# A Nanobody Against a Nucleotidyltransferase Family Protein, Mutation by Mutation

Target, a nucleotidyltransferase family protein from Roseimicrobium, possibly one domain of it: MPDSDSMPVGDDNALELQLFRELNRLGARYIVVGSHAMRHHGADVPPQEVALLIDGDLEHQRVVLQALDTMPEKAAQELQGVDLREYTEVHVADRVLVKLATNLCGITYADAAAEIEWEEVDGVRIPYASLVMLWKTKQNHLEEDETDRIFLREKLKGILPEEELHSSPVTEGTSEGFLGQIWRKIF

Starting nanobody, the first baseline: QVQLVESGGGLVQAGGSLRLSCAASGRTTSDYAMGWFRQAPGKEREFVAAIGRGGRVMYYADSVKGRFTISRDNAKNTVYLQMNSLKPEDTAVYYCAATSNRTPFLRDEDADYWGQGTQVTVSS

Co-folded model of the target and the binder:
């Protein structure tokens, strides 16, 4: 049976590795999330797009776009003049699909960077989100993240408190302020 | 002059799907970044999704990411919004918009052209 260490690398895998090499060469502030990070932590999921949580500062956005400009279709050139902080998620469909975000469920690059899990592949260091940070980036109501949340909850038993692992994501519009406002108006 | 005509709106049950189309006339859609906005009763019009002139960069609002997909077919001068897993909160008039700027728009004033709107109603 083929050894997973010796699995053939397709053109798209080589392009992904070249992108990580270029991001590193330019000093980009990025953290890998999504399916690649899930696989790093042992999830049995297919690799899909490259999903990056990046530093939202405009200078650091520019560095990431410079690295993406080395991709074959030059798709990232369409992002000239765009502030990625204005959008929840931006998809760049080059030969490889790259998803960019500056904030995932309230988690920024700065939040996750303290817990980067490095893995070296063919001499390229890849900065993966920690289990804890990856869990926090998935505190949403998206059905596509349900399987990932189940996996992460199991991995985080004994690491995070049970109440944190079973709490619902924060719902919009619920606050102490609502009750306080009623109190002031009535009383 | 560019004229934008939306179609594909209608009534659908929660969890259902609809596909909106925006057909352009006058000039090719490849000259424009295109997008969708929506306006629910009593609310301001809000950004939904946009697609760049080359069709390779797509932008999504938080409320729709993972559920909606924007695409374009430049041969047909048409932009699409595939809406899956619809919720009652998605009920709105959906507007197609276009801009000659290279970058997509987030606000009404950024759009050069607007369609007439198409109603989407999601019943619980």
């Amino acid at each position: 049976m083929p050894d997973s260490d010796s699995m053939p690398v397709g053109d798209d895998n080589a392009l992904e590795l070249q992108l990580f090499r270029e991001l590193n060469r330019l000093g980009a502030r990025y953290i890998v999330v999504g399916s690649h990070a899930m696989r790093h932590h042992g999830a049995d999921v297919p690799p899909q797009e490259v999903a990056l949580l990046i530093d939202g500062d405009l200078e650091h956005q520019r560095v990431v776009l410079q690295a993406l400009d080395t991709m074959p279709e030059k798709a990232a050139q369409e992002l000239q003049g765009v502030d990625l902080r204005e959008y929840t998620e931006v998809h760049v469909a080059d030969r490889v699909l790259v998803k960019l975000a500056t904030n995932l469920c309230g988690i920024t690059y700065a939040d996750a960077a303290a817990e980067i899990e490095w893995e070296e592949v063919d001499g390229v260091r890849i900065p993966y989100a920690s289990l804890v940070m990856l869990w926090k980036t998935k505190q949403n109501h998206l059905e596509e993240d349900e399987t990932d949340r189940i996996f992460l909850r199991e991995k985080l038993k004994g690491i995070l408190p049970e109440e944190e692992l079973h709490s619902s994501p924060v719902t919009e519009g619920t606050s102490e302020g609502f009750l306080g406002q009623i109190w002031r108006k009535i009383f | 002059q560019v004229q934008l005509v939306e179609s594909g709106g209608g009534l659908v049950q929660a969890g259902g799907s609809l596909r909106l189309s925006c057909a352009a006339s006058g000039r090719t859609t490849s000259d424009y970044a295109m997008g969708w906005f929506r306006q629910a009763p009593g609310k301001e019009r809000e950004f939904v999704a946009a697609i760049g002139r080359g069709g390779r960069v797509m932008y999504y609002a938080d409320s729709v990411k993972g559920r909606f997909t924007i695409s374009r077919d430049n041969a047909k001068n048409t932009v699409y919004l595939q809406m899956n897993s619809l919720k009652p909160e998605d009920t709105a008039v959906y507007y197609c918009a276009a801009t000659s700027n290279r970058t997509p728009f987030l606000r009404d004033e950024d759009a050069d052209y607007w369609g007439q709107g198409t109603q989407v109603t999601v019943s619980s």

Where does the nanobody sit? On the target, the site runs along the strand from Thr88 to Ala93, beside helix residues Ala75, Glu78, Leu79 and Glu86 and the loop from Gln80 to Tyr87. It mixes greasy patches with many acidic side chains.

What holds the starting design there? Mostly CDR2 and the framework just after it. Binder residues Arg56, Met58 and Tyr60 make backbone-to-backbone hydrogen bonds with the target's Ala93, His91 and Glu89. Arg56 also forms a salt bridge with Glu73, Val57 sits by Glu78 and Leu79, and Tyr59 covers Leu79, Val82, Tyr87 and Val90. From CDR3, Thr103 and Leu106 reach the loop and Glu86.

How are the mutants judged? Structures and verdicts alike are computed, not measured in a laboratory. Numbering is sequential along each chain.

## R56I + V57T + P104E

What happens when two CDR2 residues and one in CDR3 change together?

The mutant ranks lower, so the baseline stays. Arg56 had a salt bridge with the target's Glu73; Ile56 keeps only its contact with Ala75 and the backbone pairing with Ala93. Thr57 adds a hydrogen bond to Glu78, and Glu104 gains one to Tyr87, where Pro104 made only slight contact. These additions apparently don't compensate, but the set cannot show which mutation hurts.

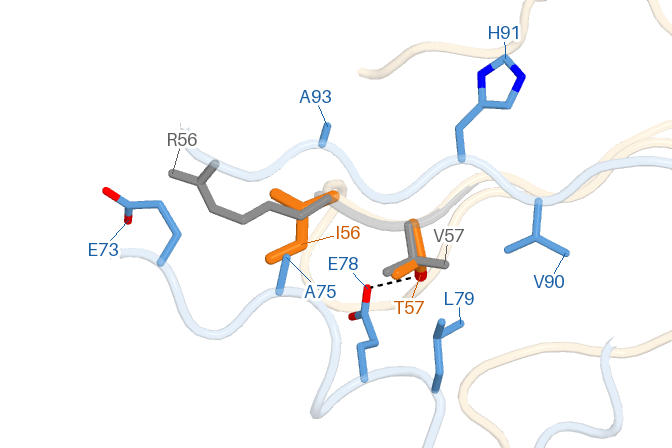
R56I and V57T with the target's Glu73, Ala75, Glu78 and Leu79; the old side chains are gray, the new ones orange and the target's residues blue. Here and below, any dashes link polar atoms that lie close in one sampled model; some don't hold up in repeat predictions, and the text doesn't count them.

## R56K + V57K + M58Y

Can two lysines and a tyrosine take over the middle of CDR2?

This mutant is predicted to be severely damaging, and the baseline is kept. In the baseline, Arg56 bridges to the target's Glu73, Val57 rests on Glu78 and Leu79, and Met58 lies against His91. The mutant has no reliable modelled placement, so its new contacts can't be read. One possible factor is a charged Lys57 beside greasy Leu79, though the mutations are not separated.

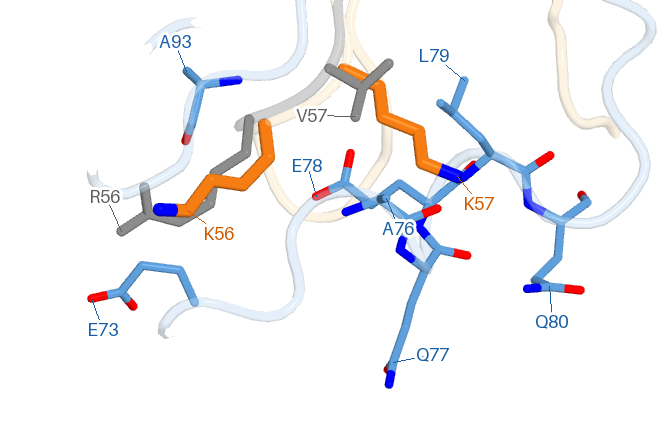
R56K and V57K, with the mutant laid onto the earlier design's pose, near the target's Glu73, Glu78 and Leu79.

## R56H + V57N + M58Y

What if the same stretch becomes histidine, asparagine and tyrosine?

The calculation strongly disfavors it, and nothing is carried forward. The baseline contacts at stake are again those of Arg56 with the target's Glu73 and Ala75, Val57 with Glu78 and Leu79, and Met58 with His91. No dependable pose emerges to show what replaces them. Polar Asn57 may suit Leu79 poorly, but that is an inference from a combined change.

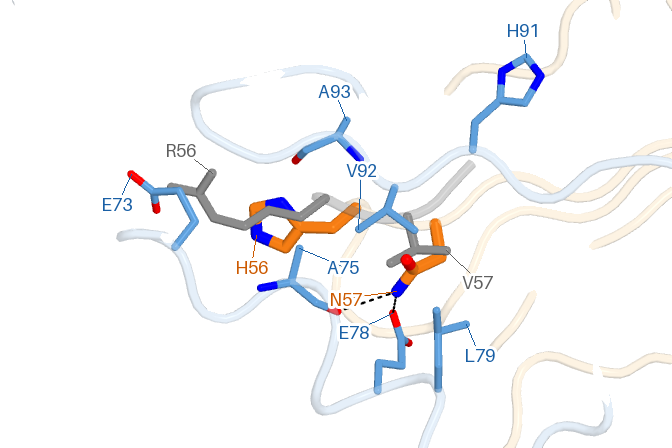
R56H and V57N with the target's Glu73, Glu78, Leu79 and Ala93.

## R56L

What does leucine do in place of Arg56, with everything else untouched?

The mutation is predicted to be tolerated: it ranks level with the baseline, which remains in place. Leu56 loses the salt bridge and contact with the target's Glu73, yet still touches Ala75 and keeps the backbone pairing with Ala93. The contacts don't explain why losing a salt bridge costs so little here.

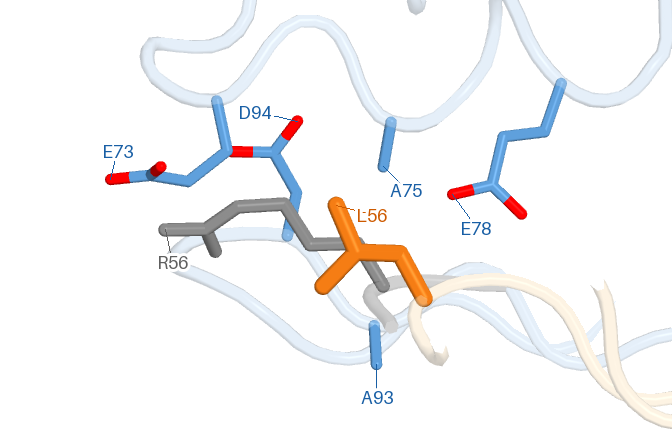
R56L with the target's Glu73, Ala75 and Ala93.

## G52L + P104S + L106D

How does the design respond to a larger CDR2 residue and two more polar ones in CDR3?

Predicted binding is essentially unchanged, and the baseline stands. Leu52 rests on the target's Glu78, which Gly52 only brushed. Ser104 still grazes Tyr87, while Asp106 loses Leu106's hold on Glu86 and Tyr87. The whole pose shifts: binder Lys87 gains a salt bridge with Glu143, but Tyr60 loses its backbone pairing with Glu89. Gains and losses may roughly cancel.

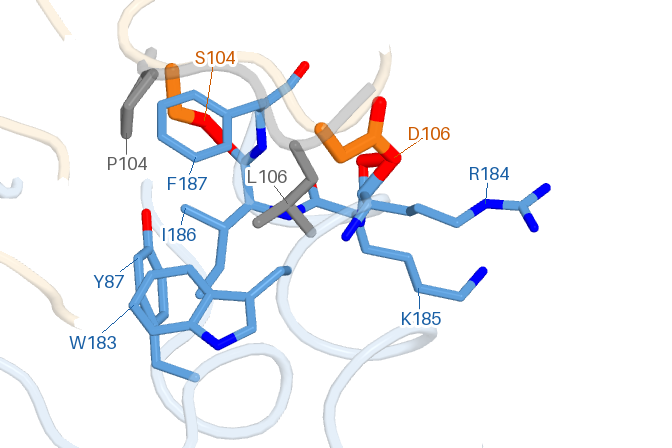
L106D and P104S, with the old binder laid onto the new pose, near the target's Tyr87, Trp183 and Phe187.

## R56I

Does isoleucine at position 56 behave differently on its own?

Alone, it is predicted to weaken binding greatly, and it is not kept. Ile56 retains the target's Ala75 and the backbone pairing with Ala93, but loses the salt bridge with Glu73. Those are the same direct contacts Leu56 shows, so they can't account for the difference. Elsewhere, Val57 loses its backbone hydrogen bond to Glu78 and Lys65 its contact with Leu142; whether these matter most is uncertain.

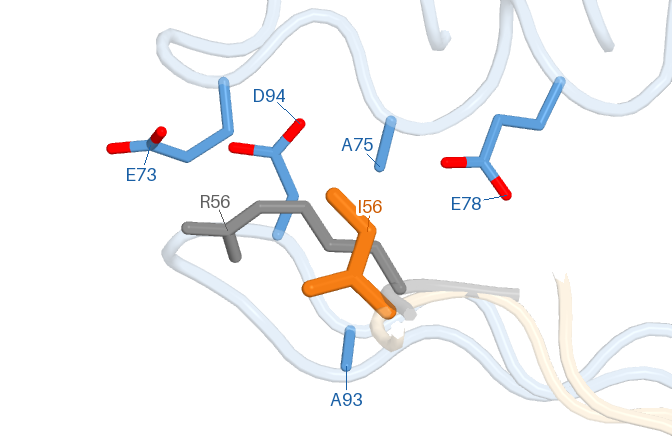
R56I with the target's Glu73, Ala75 and Ala93.

## M58H

Can histidine replace Met58 in CDR2?

The mutant ranks lower, leaving the baseline as it was. Met58 pairs with the target's His91 through its backbone and lies against it with its side chain. His58 preserves the pairing but not the side-chain contact. The more polar ring may be a poorer neighbor for His91 than greasy methionine. Nearby, the backbone hydrogen bond to Glu78 passes from Gly54 to Gly55.

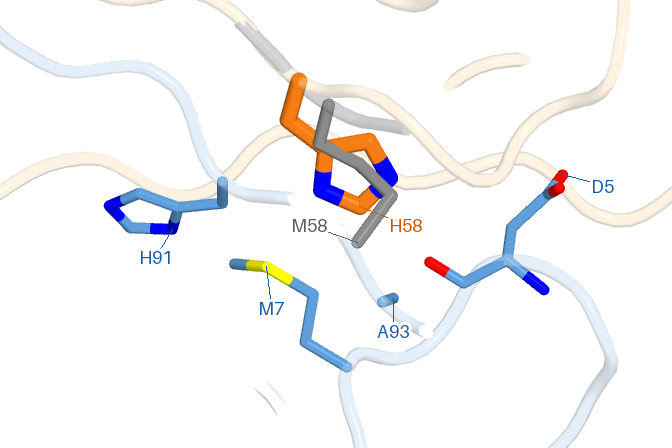
M58H with the target's His91 and Ala93.

## V57P + Y59W + R102K

What follows from a proline and a larger aromatic in CDR2, plus a lysine in CDR3?

The prediction is a large loss of binding, so none of these is adopted. In the baseline, Val57 touches the target's Glu78 and Leu79, Tyr59 covers Leu79, Val82, Tyr87 and Val90, and Arg102 merely skims Gln77. The mutant's pose is too uncertain to show what becomes of these contacts, and the set doesn't reveal which mutation is responsible.

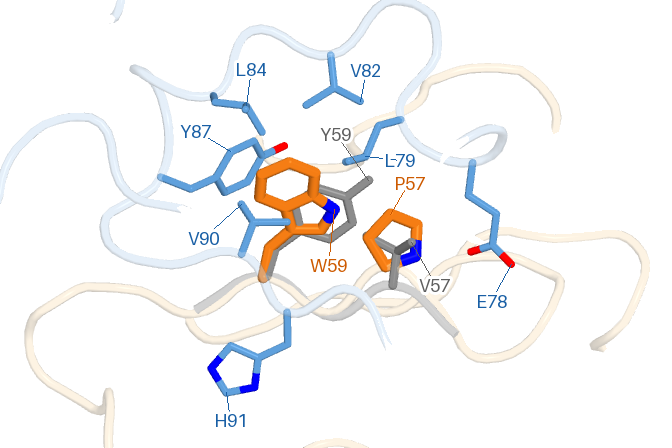
Y59W and V57P, with the mutant laid onto the earlier design's pose, near the target's Glu78, Leu79, Tyr87 and Val90.

## F105R

Is there use for an arginine at position 105, in CDR3?

The calculation calls it neutral, and the baseline does not change. Phe105 has no lasting contact with the target, whereas Arg105 forms a salt bridge with Glu86 and rests on Tyr87. Opposite charges make that partnership sensible, but the contacts don't explain why it brings no predicted gain.

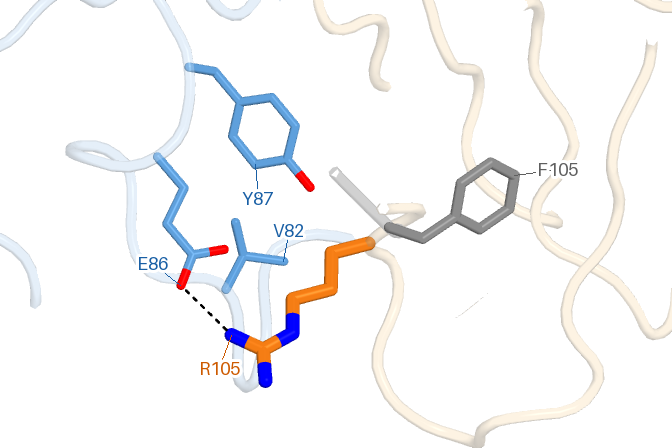
F105R, with the old binder laid onto the new pose, near the target's Val82, Glu86 and Tyr87.

## V57H

What does histidine do at position 57 when nothing else changes?

It is predicted to be highly damaging, and Val57 stays. Valine's side chain rests on the target's Glu78 and Leu79, while its backbone hydrogen-bonds to Glu78. With histidine, no trustworthy pose is found, so the new contacts are unknown. A likely reason is that the larger, more polar ring suits the spot beside Leu79 less well.

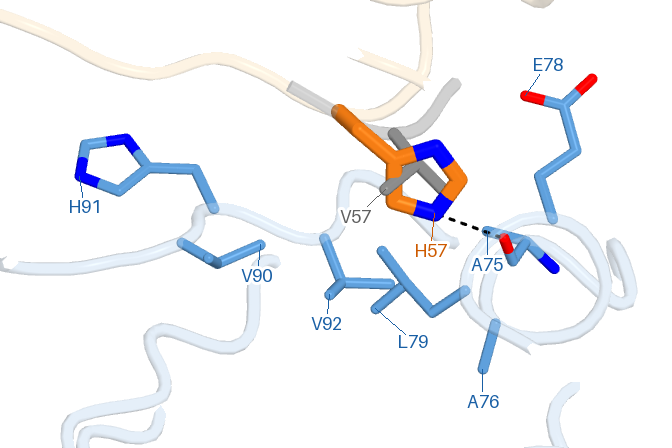
V57H with the target's Glu78, Leu79 and His91.

## G52S + F105N + L106F

What comes of a serine in CDR2 combined with two swaps in CDR3?

The mutant ranks higher and becomes the new baseline, carrying all its mutations forward. Ser52 hydrogen-bonds to the target's Glu78, which Gly52 only grazed. Asn105 lightly touches Glu86 and Tyr87; Phe106 touches Tyr87 less firmly than Leu106 did. Gly54 and Val57 lose backbone hydrogen bonds to Glu78, while Tyr60 gains backbone pairing with Thr88. Serine's small polar side chain plausibly suits Glu78, but the gain belongs to the set.

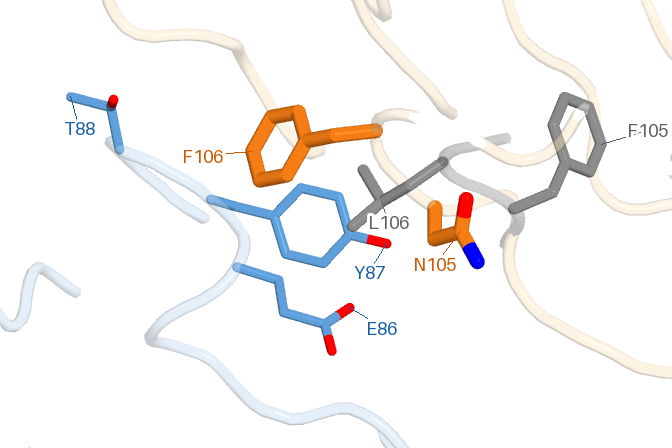
L106F and F105N with the target's Glu86, Tyr87 and Thr88.

## S52R

Would a positive charge at position 52 do better beside Glu78?

Predicted binding drops sharply, and Ser52 is retained. Arg52 hydrogen-bonds to the backbone of the target's Glu78, replacing serine's bond to its side chain. Around it, Phe47 loses Tyr87, Tyr59 loses Leu79 and Arg56 loses Glu78. The long arginine may disturb its neighbors, outweighing any attraction between opposite charges.

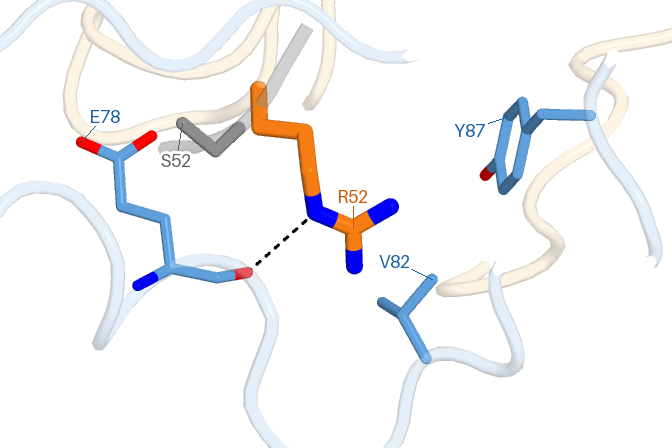
S52R with the target's Glu78, Val82 and Tyr87.

## Y59W + T103G + N105L

How does the baseline take a tryptophan at 59 alongside two CDR3 changes?

The set is predicted to be tolerated, with no real change in rank, so the baseline remains. Trp59 keeps the target's Tyr87 and Val90 but gives up Leu79 and Val82. Gly103 and Leu105 lose the light touches that Thr103 and Asn105 made. As the pose shifts, Tyr60 loses its backbone pairings, while Lys87 gains a salt bridge with Glu143. Tryptophan is still aromatic, which may help it keep part of the old contact.

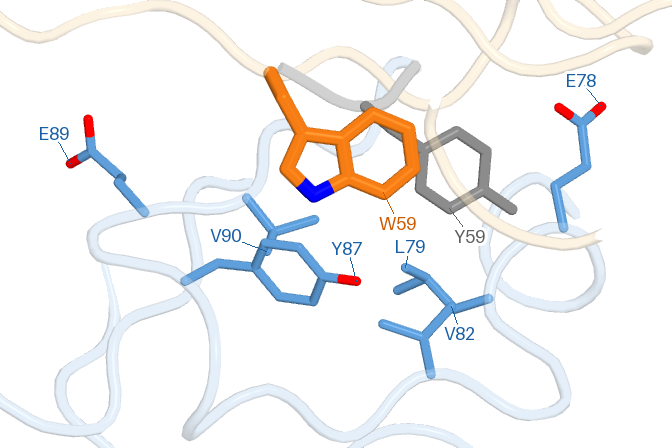
Y59W with the target's Leu79, Val82, Tyr87 and Val90.

## R56E + V57I + T103I

What if Arg56 turns acidic while positions 57 and 103 become isoleucine?

The calculation disfavors this mutant, and the baseline is unchanged. Instead of a salt bridge with the target's Glu73, Glu56 places a like charge near Glu73 and Glu78. Ile57 keeps Glu78 and Leu79 and adds Val92; Ile103 loses Thr103's faint touch on Val82. The pose also shifts, costing Phe47 its contact with Tyr87. Charge repulsion probably contributes, though the set does not isolate it.

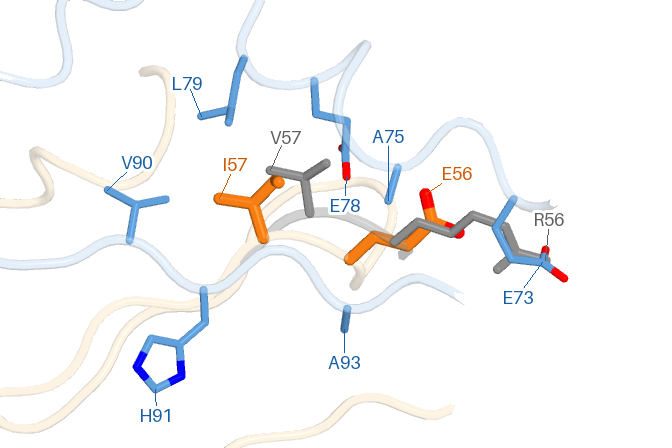
R56E and V57I with the target's Glu73, Glu78, Leu79 and Ala93.

## S52K

Does lysine fare differently from arginine at position 52?

No: it too is predicted to be severely damaging, and Ser52 stays. Lys52 still lies against the target's Glu78 but loses serine's hydrogen bond. Gly54 and Val57 regain backbone hydrogen bonds to Glu78, yet Tyr60 loses its backbone pairings with Thr88 and Glu89. Again, a long side chain seems to fit this place poorly despite its favorable charge.

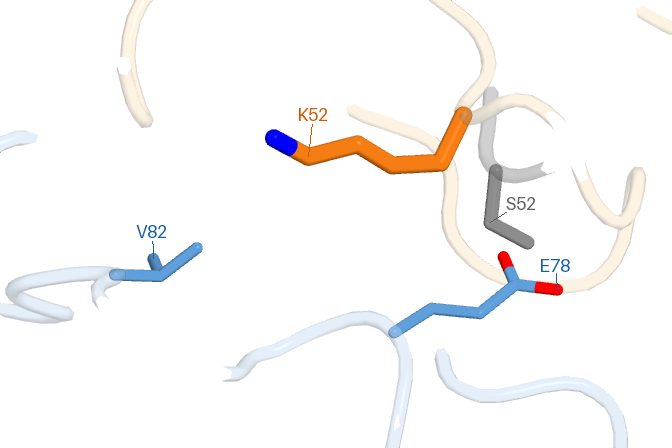
S52K with the target's Glu78 and Val82.

## T99L

Can a CDR3 residue away from the target matter?

The mutation is predicted to be advantageous, and T99L joins the baseline. Neither Thr99 nor Leu99 has a lasting contact with the target. Elsewhere, Asn105 gains a hydrogen bond to the backbone of Asp83, Gly54 a backbone hydrogen bond to Glu78, and Lys65 contact with Leu142. Any effect must be indirect, and the contacts don't show how leucine produces it.

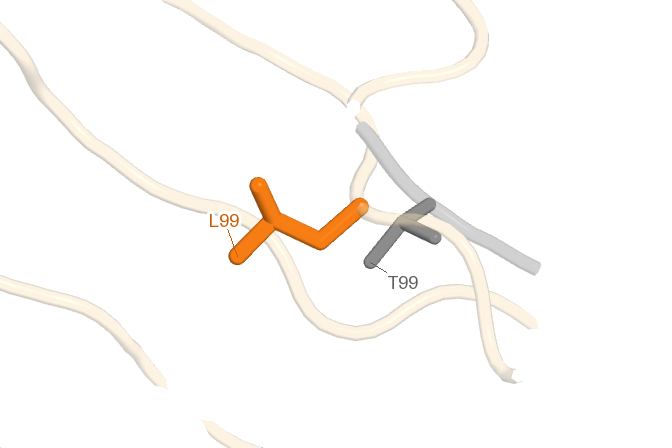
T99L, with the old binder laid onto the new pose; no target residue is close enough to be drawn.

## P104I + N105H + F106V

What happens when three neighbors in CDR3 change at once?

Predicted binding weakens, so the baseline keeps its own loop. Ile104 settles on the target's Gly81 and makes a backbone hydrogen bond to Tyr87. His105 trades Asn105's bond to the backbone of Asp83 for one to Glu86. Val106 still touches Tyr87 but loses Phe106's backbone hydrogen bond to it. Losing the aromatic ring beside Tyr87 may matter, though the mutations can't be told apart.

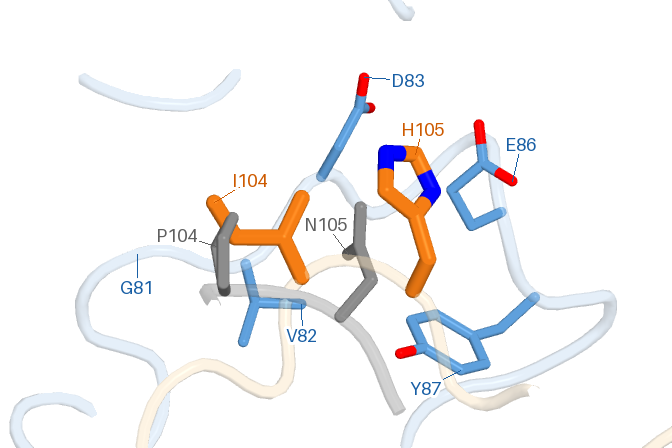
N105H and P104I with the target's Gly81, Asp83, Glu86 and Tyr87.

## A33R + G54S + T103D + P104G

What does a set spread over all three CDRs do?

It is predicted to strengthen binding, and all its mutations enter the baseline. Arg33, in CDR1, just reaches the target's Val82. Ser54 keeps Gly54's backbone hydrogen bond to Glu78 and adds one from its side chain. Asp103 rests on Gln80, and Gly104 pairs with Gln80 backbone to backbone. Arg56 and Val57 lose contact with Glu78. Serine's small polar side chain seems well matched to Glu78, but no mutation earns separate credit.

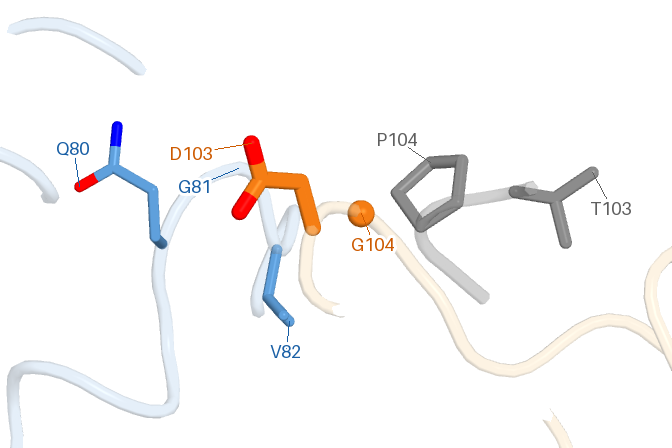
P104G and T103D with the target's Gln80, Gly81 and Val82.

## The overall best

Which design comes out on top? It is this latest baseline, which ranks far above the start and combines A33R, G52S, G54S, T99L, T103D, P104G, F105N and L106F.

Final design: QVQLVESGGGLVQAGGSLRLSCAASGRTTSDYRMGWFRQAPGKEREFVAAISRSGRVMYYADSVKGRFTISRDNAKNTVYLQMNSLKPEDTAVYYCAALSNRDGNFRDEDADYWGQGTQVTVSS

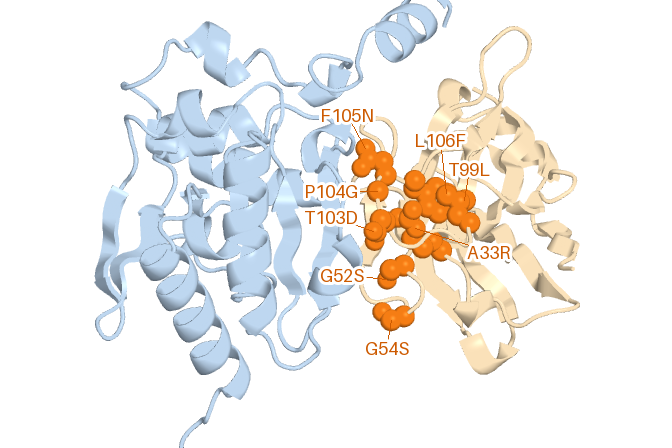
The whole final complex, with the target pale blue, the binder pale orange and the side chains that differ from the start as orange spheres.

## What this target wants from a binder

Which positions carry the interface? In the model, chiefly CDR2 and the framework after it. Met58 and Tyr60 pair with the target's strand, Asp62 bonds to Thr88 and Lys65 bridges to Glu89. The predictions favor keeping Met58 over histidine; Tyr60, Asp62 and Lys65 were never varied.

What should face Glu78? Small polar side chains: Ser52 and Ser54 both arrive in sets that rank higher. Long, positively charged ones at 52 are best avoided, since arginine and lysine each fail badly alone.

What suits positions 56, 57 and 59? Arg56 pairs with Glu73 and is the safe choice. Leucine is tolerated and isoleucine is not, so the salt bridge can't be the whole story; glutamate appears only in a set that ranks lower. Val57, small and greasy beside Leu79, is worth keeping: histidine alone is very damaging, and every set that replaces valine ranks lower. Position 59 calls for an aromatic, with tyrosine the safer choice, because tryptophan is tolerated in one set and present in a failure in another.

And CDR3? The favored loop has Asp103 and Gly104 at Gln80, Asn105 near Asp83 and Glu86, and Phe106 at Tyr87. These residues were tested only in sets, so they are best treated as a group. Leu99 helps by itself for reasons the contacts don't reveal, a reminder that residues away from the target can matter too.